# Tuning a nanobody against FliS

The starting design is a 124-residue nanobody modelled against a helical surface of the flagellar protein FliS from Alphaproteobacteria.

Target: MNKYVGKQAYRNSAVSTPRIEDAHGAITVCLDTLLHNLKILADGPDQTSELYGKITSKCLTALYILQTSLDFEKGGVISDNLFKLYEYVKYQVLATSKKEAANLDQAIEVVTEITTTWRSIS

Starting nanobody: QVQLQESGGGLVQAGGSLRLSCTVSGRLGRFGAMGWFRQAAGKGREFVAAMGWSDGSTYHTDSVKGRFTISKDSAKNTMYLQMNSLKPEDTAVYYCAHGSPGVGVDSEGWYGNWGQGTQVTVSS

Computed backbone of the complex, before any changes:
Amino acid sequence: MNKYVGKQAYRNSAVSTPRIEDAHGAITVCLDTLLHNLKILADGPDQTSELYGKITSKCLTALYILQTSLDFEKGGVISDNLFKLYEYVKYQVLATSKKEAANLDQAIEVVTEITTTWRSIS
Amino acid sequence: QVQLQESGGGLVQAGGSLRLSCTVSGRLGRFGAMGWFRQAAGKGREFVAAMGWSDGSTYHTDSVKGRFTISKDSAKNTMYLQMNSLKPEDTAVYYCAHGSPGVGVDSEGWYGNWGQGTQVTVSS
């Protein structure tokens, strides 16, 4: 619990969207978007479809937003840990797109735990 | 593409029971989830219950906990919603849905396939 708790890990103005009014909500949507697309990647074997490329791009975009939203000064060790976890997830997504060995199940488990903890401090 | 068909709706007296069925054709995926949503006249669609298809985890909105039970028959690719102790405020069109939601299983935006809906009317 404590290693995932801390709104300070993310900048207050990290993401602005027309339908999300605060930074906590913006990160929540980004985490759920990442999970949604990771689950599709893990379940979808047809890598020749245009849809597959779009799903990969959505994962990488969400990861980029999550990583660039981190506040390392206020978040300290928590932000450092989150960055490394997002790097791990990113490498699993990239390995999948290269048709290399990947552990998308563990990536989903990691992001699920991050998201569950994040939602609990709203 | 996944196709969904609901059945089992109807008119019932308050306090009564109904069981809704959702038959699925197509591939559900290991991380897929099935959900029930409902829409009362003049209102937005609201979450009722969901289950992870493979792991069997279930989620119910607070207003139906203890009264509604989501279940499945994997051999028949069918999801059920057993609705007990029905109240007039349960009156709605009930939709089954399939998707890959994150932790927010109640967000309809993550469900890409929807049934046509079945009317449930609870009279007082």

Numbering is sequential along each chain, with no antibody scheme. In the binder's CDR1 loop, Arg30 forms a salt bridge with target Asp105, while Phe31 rests against target Lys39, Ala42, Asp43, Asp105 and Ile108. In CDR3, the backbone hydrogen-bonds to target Asp32, His36 and Lys39, and Val103 and Trp110 add packing.

All structures and effects on binding here are computed, not measured. Mutations are always in the binder, and each mutant is built from and compared with the current lead, the best design so far.

## p.Ala33Ser, p.Trp53Leu and p.Gly102Asp

Q: Ala33 (CDR1) and Trp53 (CDR2) have no steady target contact, while Gly102 (CDR3) grazes target Asp32, Leu35 and Lys39. Should I expect these mutations to boost binding?

A: No, expect a steep decline. No reliable pose emerges. Aspartate might repel target Asp32, but any of the three could be responsible.

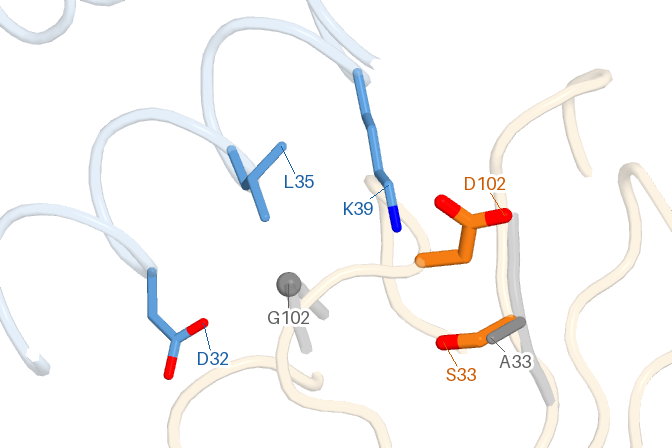
p.Gly102Asp and p.Ala33Ser are overlaid on the earlier pose with target Asp32, Leu35 and Lys39 (old side chains gray, new orange, target blue). Dashes in these pictures mark polar contacts in a single prediction; the text follows the consensus of the predictions, so the two can differ.

## p.Arg27Lys, p.Phe31Tyr and p.Ser100Ala

Q: Arg27 (CDR1) brushes target Asp43, Phe31 lies between target Lys39 and Ile108, and Ser100's backbone bonds to target His36. What's the predicted effect on binding?

A: Positive, and this mutant becomes the current lead. Tyr31 keeps most of the ring's packing and hydrogen-bonds to target Asp105. Ala100 keeps the backbone bond and meets target Lys39, while Lys27 has no steady contact. Either gain could help, but neither is isolated.

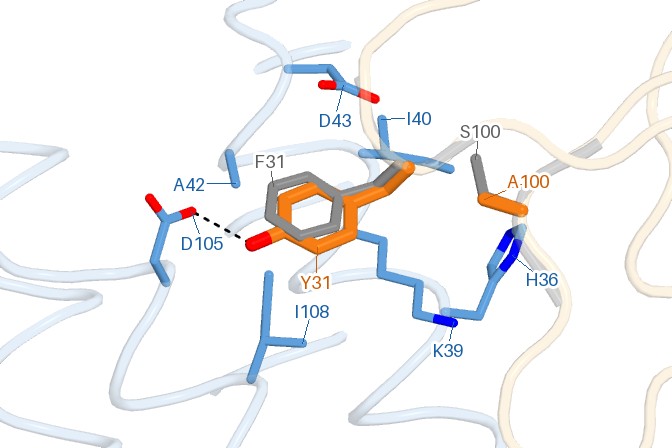
p.Phe31Tyr and p.Ser100Ala appear with target His36, Lys39, Asp105 and Ile108.

## p.Gly29Leu, p.Arg30Phe and p.Val103Met

Q: Gly29 (CDR1) skims target Asp43, Arg30 pairs with target Asp105, and Val103 leans on target Thr115 and Arg119. Is this mutant predicted to bind better?

A: No, far worse, with no trustworthy placement. Phenylalanine cannot form the salt bridge, though the other mutations may also matter.

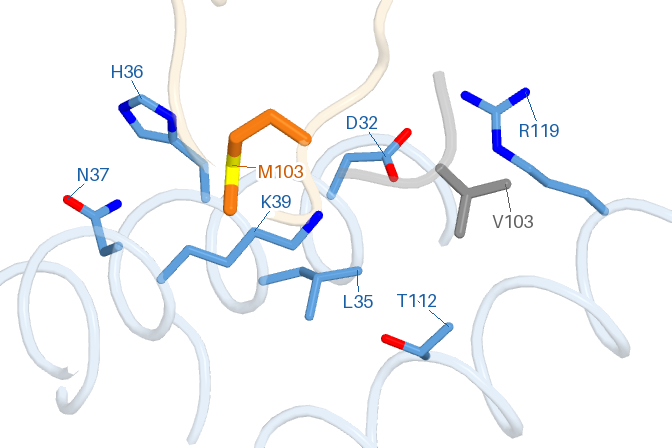
p.Val103Met is overlaid on the earlier pose with target Asp32, Leu35 and Arg119.

## p.Tyr31Arg

Q: Tyr31 contacts target Lys39, Ala42, Asp43, Asp105 and Ile108. Should I expect arginine to boost binding?

A: No, expect a large drop. The pose becomes uncertain. Despite the nearby aspartates, a flexible, charged chain probably replaces the ring poorly, especially beside target Lys39.

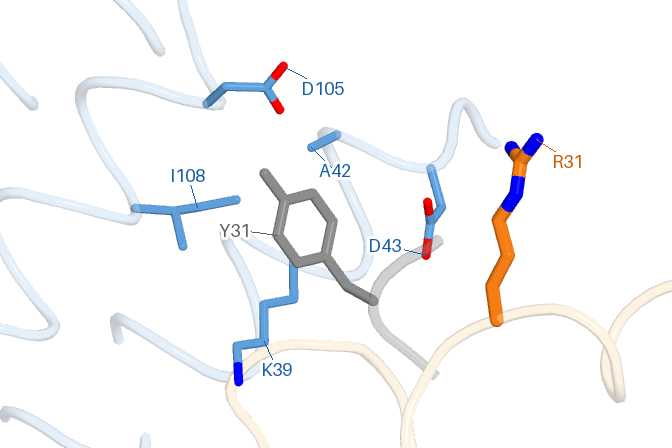
p.Tyr31Arg is overlaid on the earlier pose with target Lys39, Asp43 and Asp105.

## p.Gly102Arg

Q: Gly102 sits lightly against target Asp32, Leu35 and Lys39. What's arginine's predicted effect on binding?

A: Strongly negative. No dependable pose is found. Arginine could in principle pair with target Asp32, but may crowd the site or disturb the loop's shape.

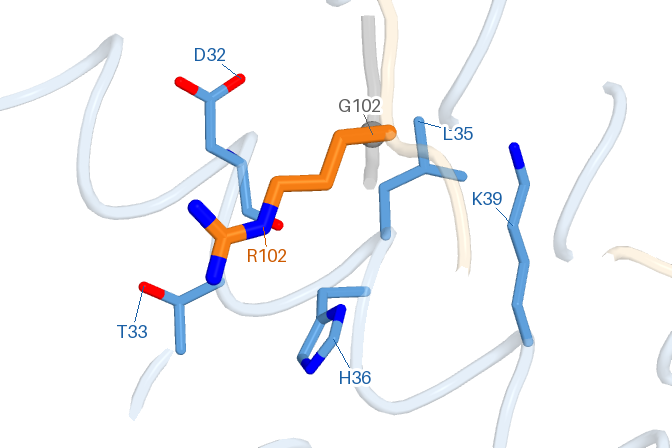
p.Gly102Arg appears with target Asp32, Leu35 and Lys39.

## p.Gly102Asn

Q: Is binding predicted to improve with smaller, uncharged asparagine at that same lightly touching glycine?

A: No, it looks far worse, again without a reliable pose. Charge alone therefore seems an unlikely explanation for this position's sensitivity.

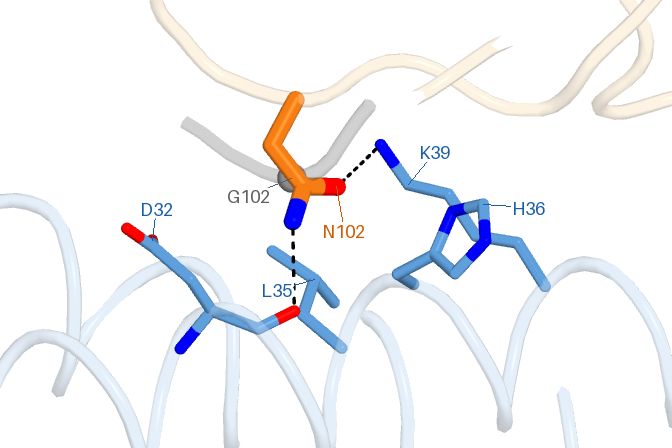
p.Gly102Asn appears with target Asp32, Leu35, His36 and Lys39.

## p.Ala100Asp, p.Val103His and p.Trp110His

Q: Within CDR3, Ala100 meets target His36 and Lys39, Val103 meets target Thr115 and Arg119, and Trp110 covers target Asp32, Thr33 and His36. Should I expect a boost?

A: No, a sharp decline is likely. The binder has no convincing placement. Making three nonpolar side chains polar plausibly costs packing, though their shares are unknown.

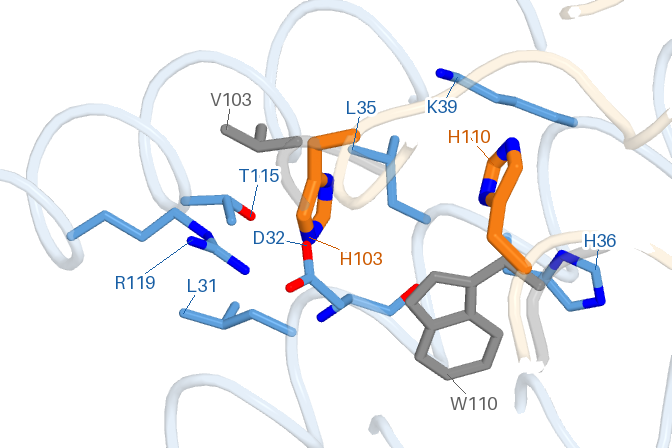
p.Val103His and p.Trp110His are overlaid on the earlier pose with target Asp32, His36, Thr115 and Arg119.

## p.Gly29Arg, p.Tyr31His and p.Gly104Asn

Q: Gly29 grazes target Asp43, Tyr31 packs beside target Asp105, and Gly104 (CDR3) brushes target Asp32 and Arg119. What's the computed effect on binding?

A: Strongly negative, and the pose shifts. Arg29 gains a salt bridge to target Asp43, while Asn104 still makes only slight contact. His31 keeps target Lys39, Asp105 and Ile108 but loses Ala42 and Asp43. A new salt bridge evidently does not guarantee a better design.

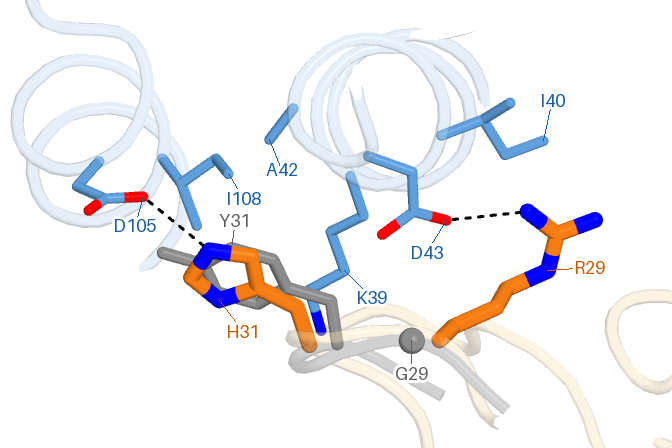
p.Tyr31His and p.Gly29Arg appear with target Lys39, Asp43, Asp105 and Ile108.

## p.Tyr31Ile

Q: Tyr31's ring lies against target Lys39, Ala42 and Ile108. Is isoleucine predicted to bind better?

A: No, much worse, with no settled pose. Hydrophobicity alone seems insufficient, perhaps because a branched chain lacks the ring's flat face and reach.

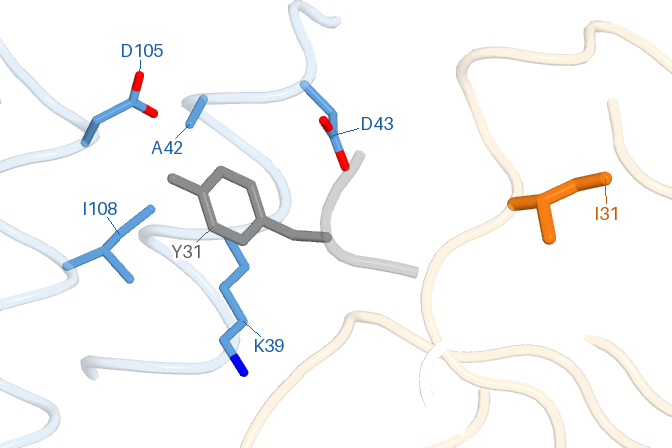
p.Tyr31Ile is overlaid on the earlier pose with target Lys39, Ala42 and Ile108.

## p.Gly104Ser

Q: Gly104 only skims target Asp32 and Arg119. Should I expect serine to boost binding?

A: No, expect little change, so the current lead stays. Ser104 hydrogen-bonds to both residues, but these bonds may merely replace ones to water.

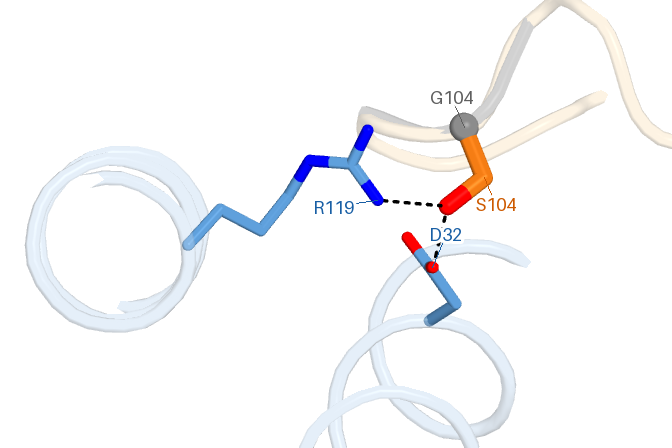
p.Gly104Ser appears with target Asp32 and Arg119.

## p.Gly102Val

Q: Gly102 grazes target Asp32, Lys39 and the nonpolar Leu35. What's valine's predicted effect on binding?

A: Strongly negative. No credible pose emerges. With charged, polar and nonpolar replacements all faring badly, backbone shape or limited room may be the constraint.

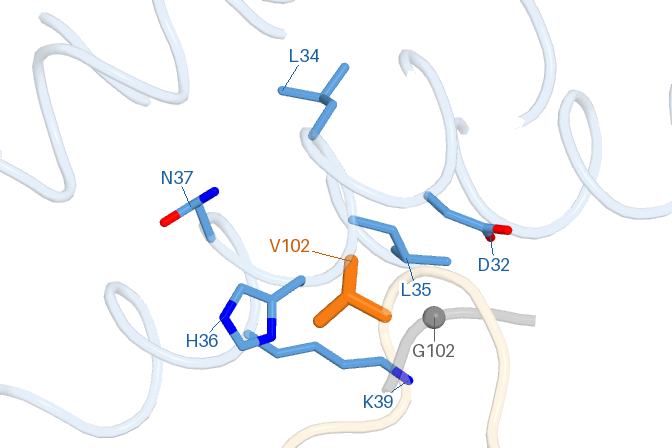
p.Gly102Val is overlaid on the earlier pose with target Asp32, Leu35 and Lys39.

## p.Tyr31Asn, p.Pro101Trp and p.Trp110Lys

Q: Tyr31 packs around target Ala42, Pro101's backbone bonds to target Lys39, and Trp110 rests on target Asp32, Thr33 and His36. Is this mutant predicted to bind better?

A: No, far worse, and its placement is uncertain. It gives up two aromatic contacts and a loop-stiffening proline, any of which could matter.

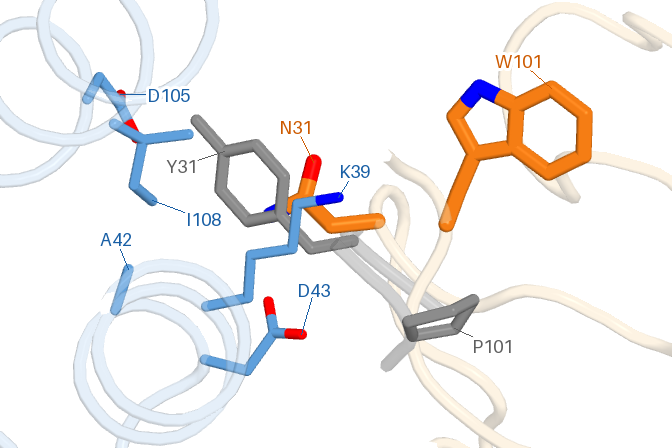
p.Tyr31Asn and p.Pro101Trp are overlaid on the earlier pose with target Lys39, Ala42 and Asp105.

## p.Tyr31Gly

Q: Tyr31 bonds to target Asp43 through its backbone and packs through its ring. Should I expect glycine to boost binding?

A: No, expect a steep fall, with no reliable pose. The backbone alone apparently cannot hold this patch.

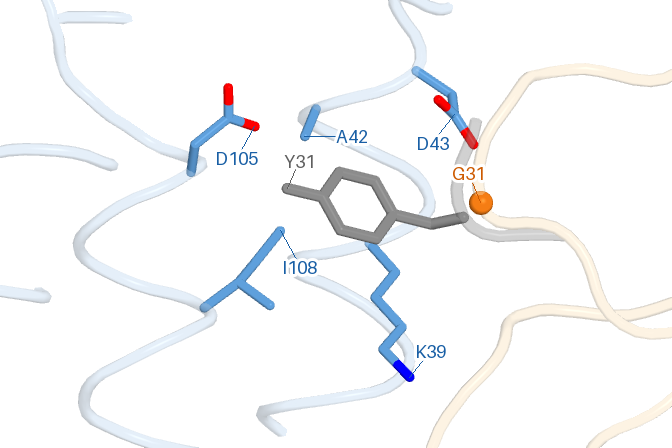
p.Tyr31Gly is overlaid on the earlier pose with target Lys39, Asp43 and Ile108.

## p.Ala100Val

Q: Ala100 bonds to target His36 through its backbone and touches target Lys39. What's valine's predicted effect on binding?

A: Positive, making this the current lead. Val100 keeps both contacts and reaches target Ile40. That extra nonpolar packing probably explains the gain, even though Tyr31 loses its contacts with target Asp43.

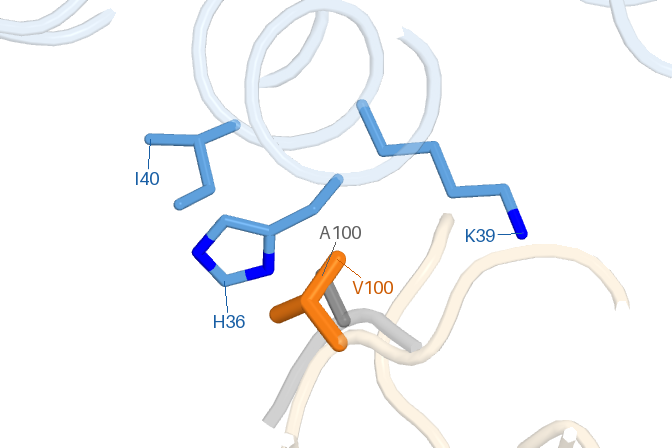
p.Ala100Val appears with target His36, Lys39 and Ile40.

## p.Arg30Tyr, p.Tyr31Trp and p.Pro101Arg

Q: Arg30 now forms salt bridges with target Asp43 and Asp105. Tyr31 bonds to target Asp105, and Pro101's backbone to target Lys39. Is this mutant predicted to bind better?

A: No, far worse, without a dependable pose. Removing the charge at 30 or adding one near target Lys39 could hurt, but no mutation is isolated.

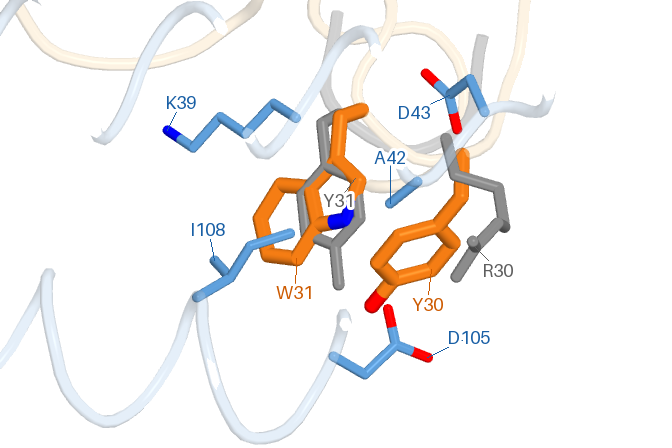
p.Tyr31Trp and p.Arg30Tyr appear with target Lys39, Asp43 and Asp105.

## p.Gly102Pro

Q: In the current lead, Gly102's backbone hydrogen-bonds to target Lys39. Should I expect proline to boost binding?

A: Yes, a boost is likely, and this becomes the current lead. Pro102 keeps that bond and packs against target Asp32 and Leu35. Val103 loses its backbone bond to target Asp32, and Trp110 leaves target Thr33.

Proline's compact ring may fix a loop shape that glycine permits and the other replacements disfavor. Those were tried before Val100 arrived, however, so the comparison is imperfect.

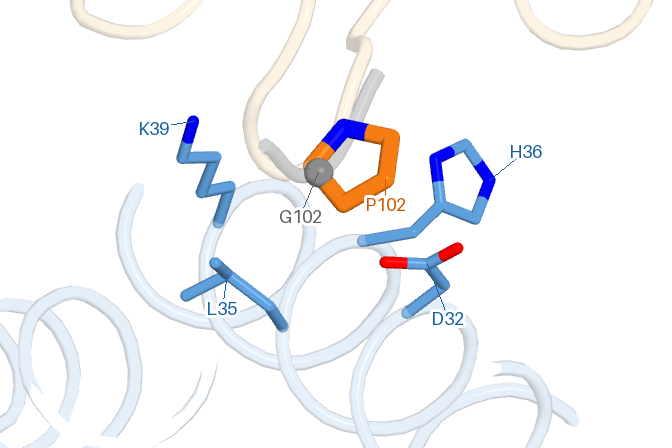
p.Gly102Pro appears with target Asp32, Leu35 and Lys39.

## p.Gly29Asp

Q: Gly29 just brushes target Asp43. What's aspartate's predicted effect on binding?

A: Strongly negative. The pose moves, and Asp29 has no steady target contact. Repulsion from target acids is possible, but leucine and arginine here also appeared in poor mutants, so the loop may simply need glycine's flexibility.

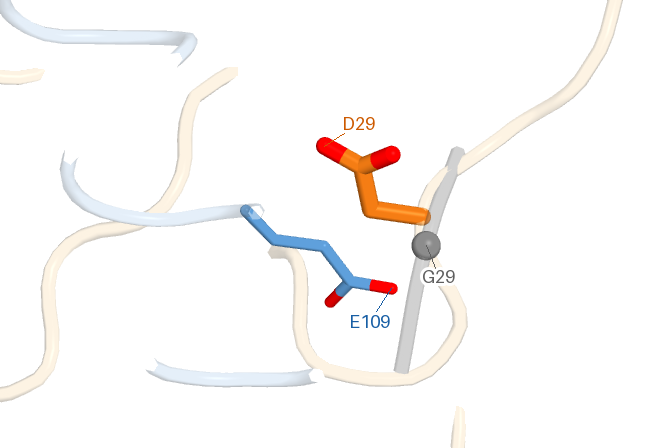
p.Gly29Asp appears with target Glu109, with the old binder overlaid on the new pose.

## p.Arg30Lys, p.Tyr31Trp and p.Val100Ile

Q: Arg30 and Tyr31 both engage target Asp105, while Val100 packs against target Lys39 and Ile40. Is this mutant predicted to bind better?

A: No, worse. Lys30 keeps the salt bridge and Ile100 keeps valine's contacts. Trp31 bonds to target Asp105 and regains target Asp43 but loses target Ala42. These similar contacts do not readily explain the decline.

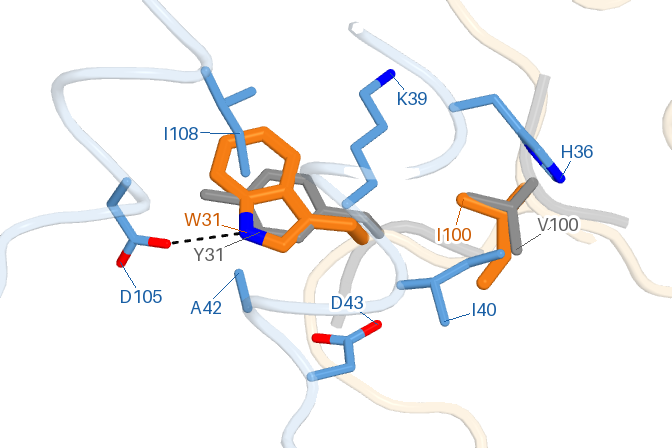
p.Tyr31Trp and p.Val100Ile appear with target Lys39, Ile40, Asp43 and Asp105.

## What FliS wants from a binder

The best design carries p.Arg27Lys, p.Phe31Tyr, p.Ser100Val and p.Gly102Pro. It is predicted to bind far better than the start, with a confidently modelled interface.

Final nanobody: QVQLQESGGGLVQAGGSLRLSCTVSGKLGRYGAMGWFRQAAGKGREFVAAMGWSDGSTYHTDSVKGRFTISKDSAKNTMYLQMNSLKPEDTAVYYCAHGVPPVGVDSEGWYGNWGQGTQVTVSS

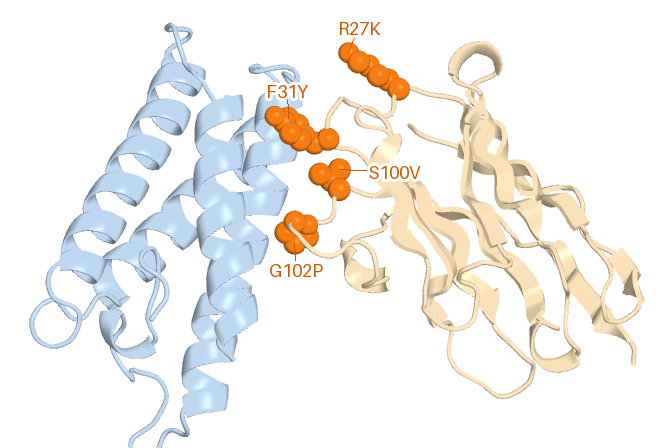
The final complex shows the target in pale blue, the binder in pale orange and the changed side chains as orange spheres.

In CDR1, the predictions favor a positive residue at 30, facing target Asp105, and an aromatic ring at 31. Tyrosine suits the latter site by packing against target Lys39, Ala42 and Ile108 while bonding to Asp105.

In CDR3, they favor valine at 100 against target Lys39 and Ile40, and proline at 102 against target Asp32 and Leu35, with the backbone bonding to target His36 and Lys39. Pro101, Val103 (on target Thr115 and Arg119) and Trp110 (on target Asp32 and His36) look worth keeping, though they were changed only in combinations.

The predictions disfavor losing the ring at 31, replacing Gly29, and putting arginine, asparagine or valine at 102. On this surface, they reward compact packing and a well-shaped loop more consistently than extra polar contacts.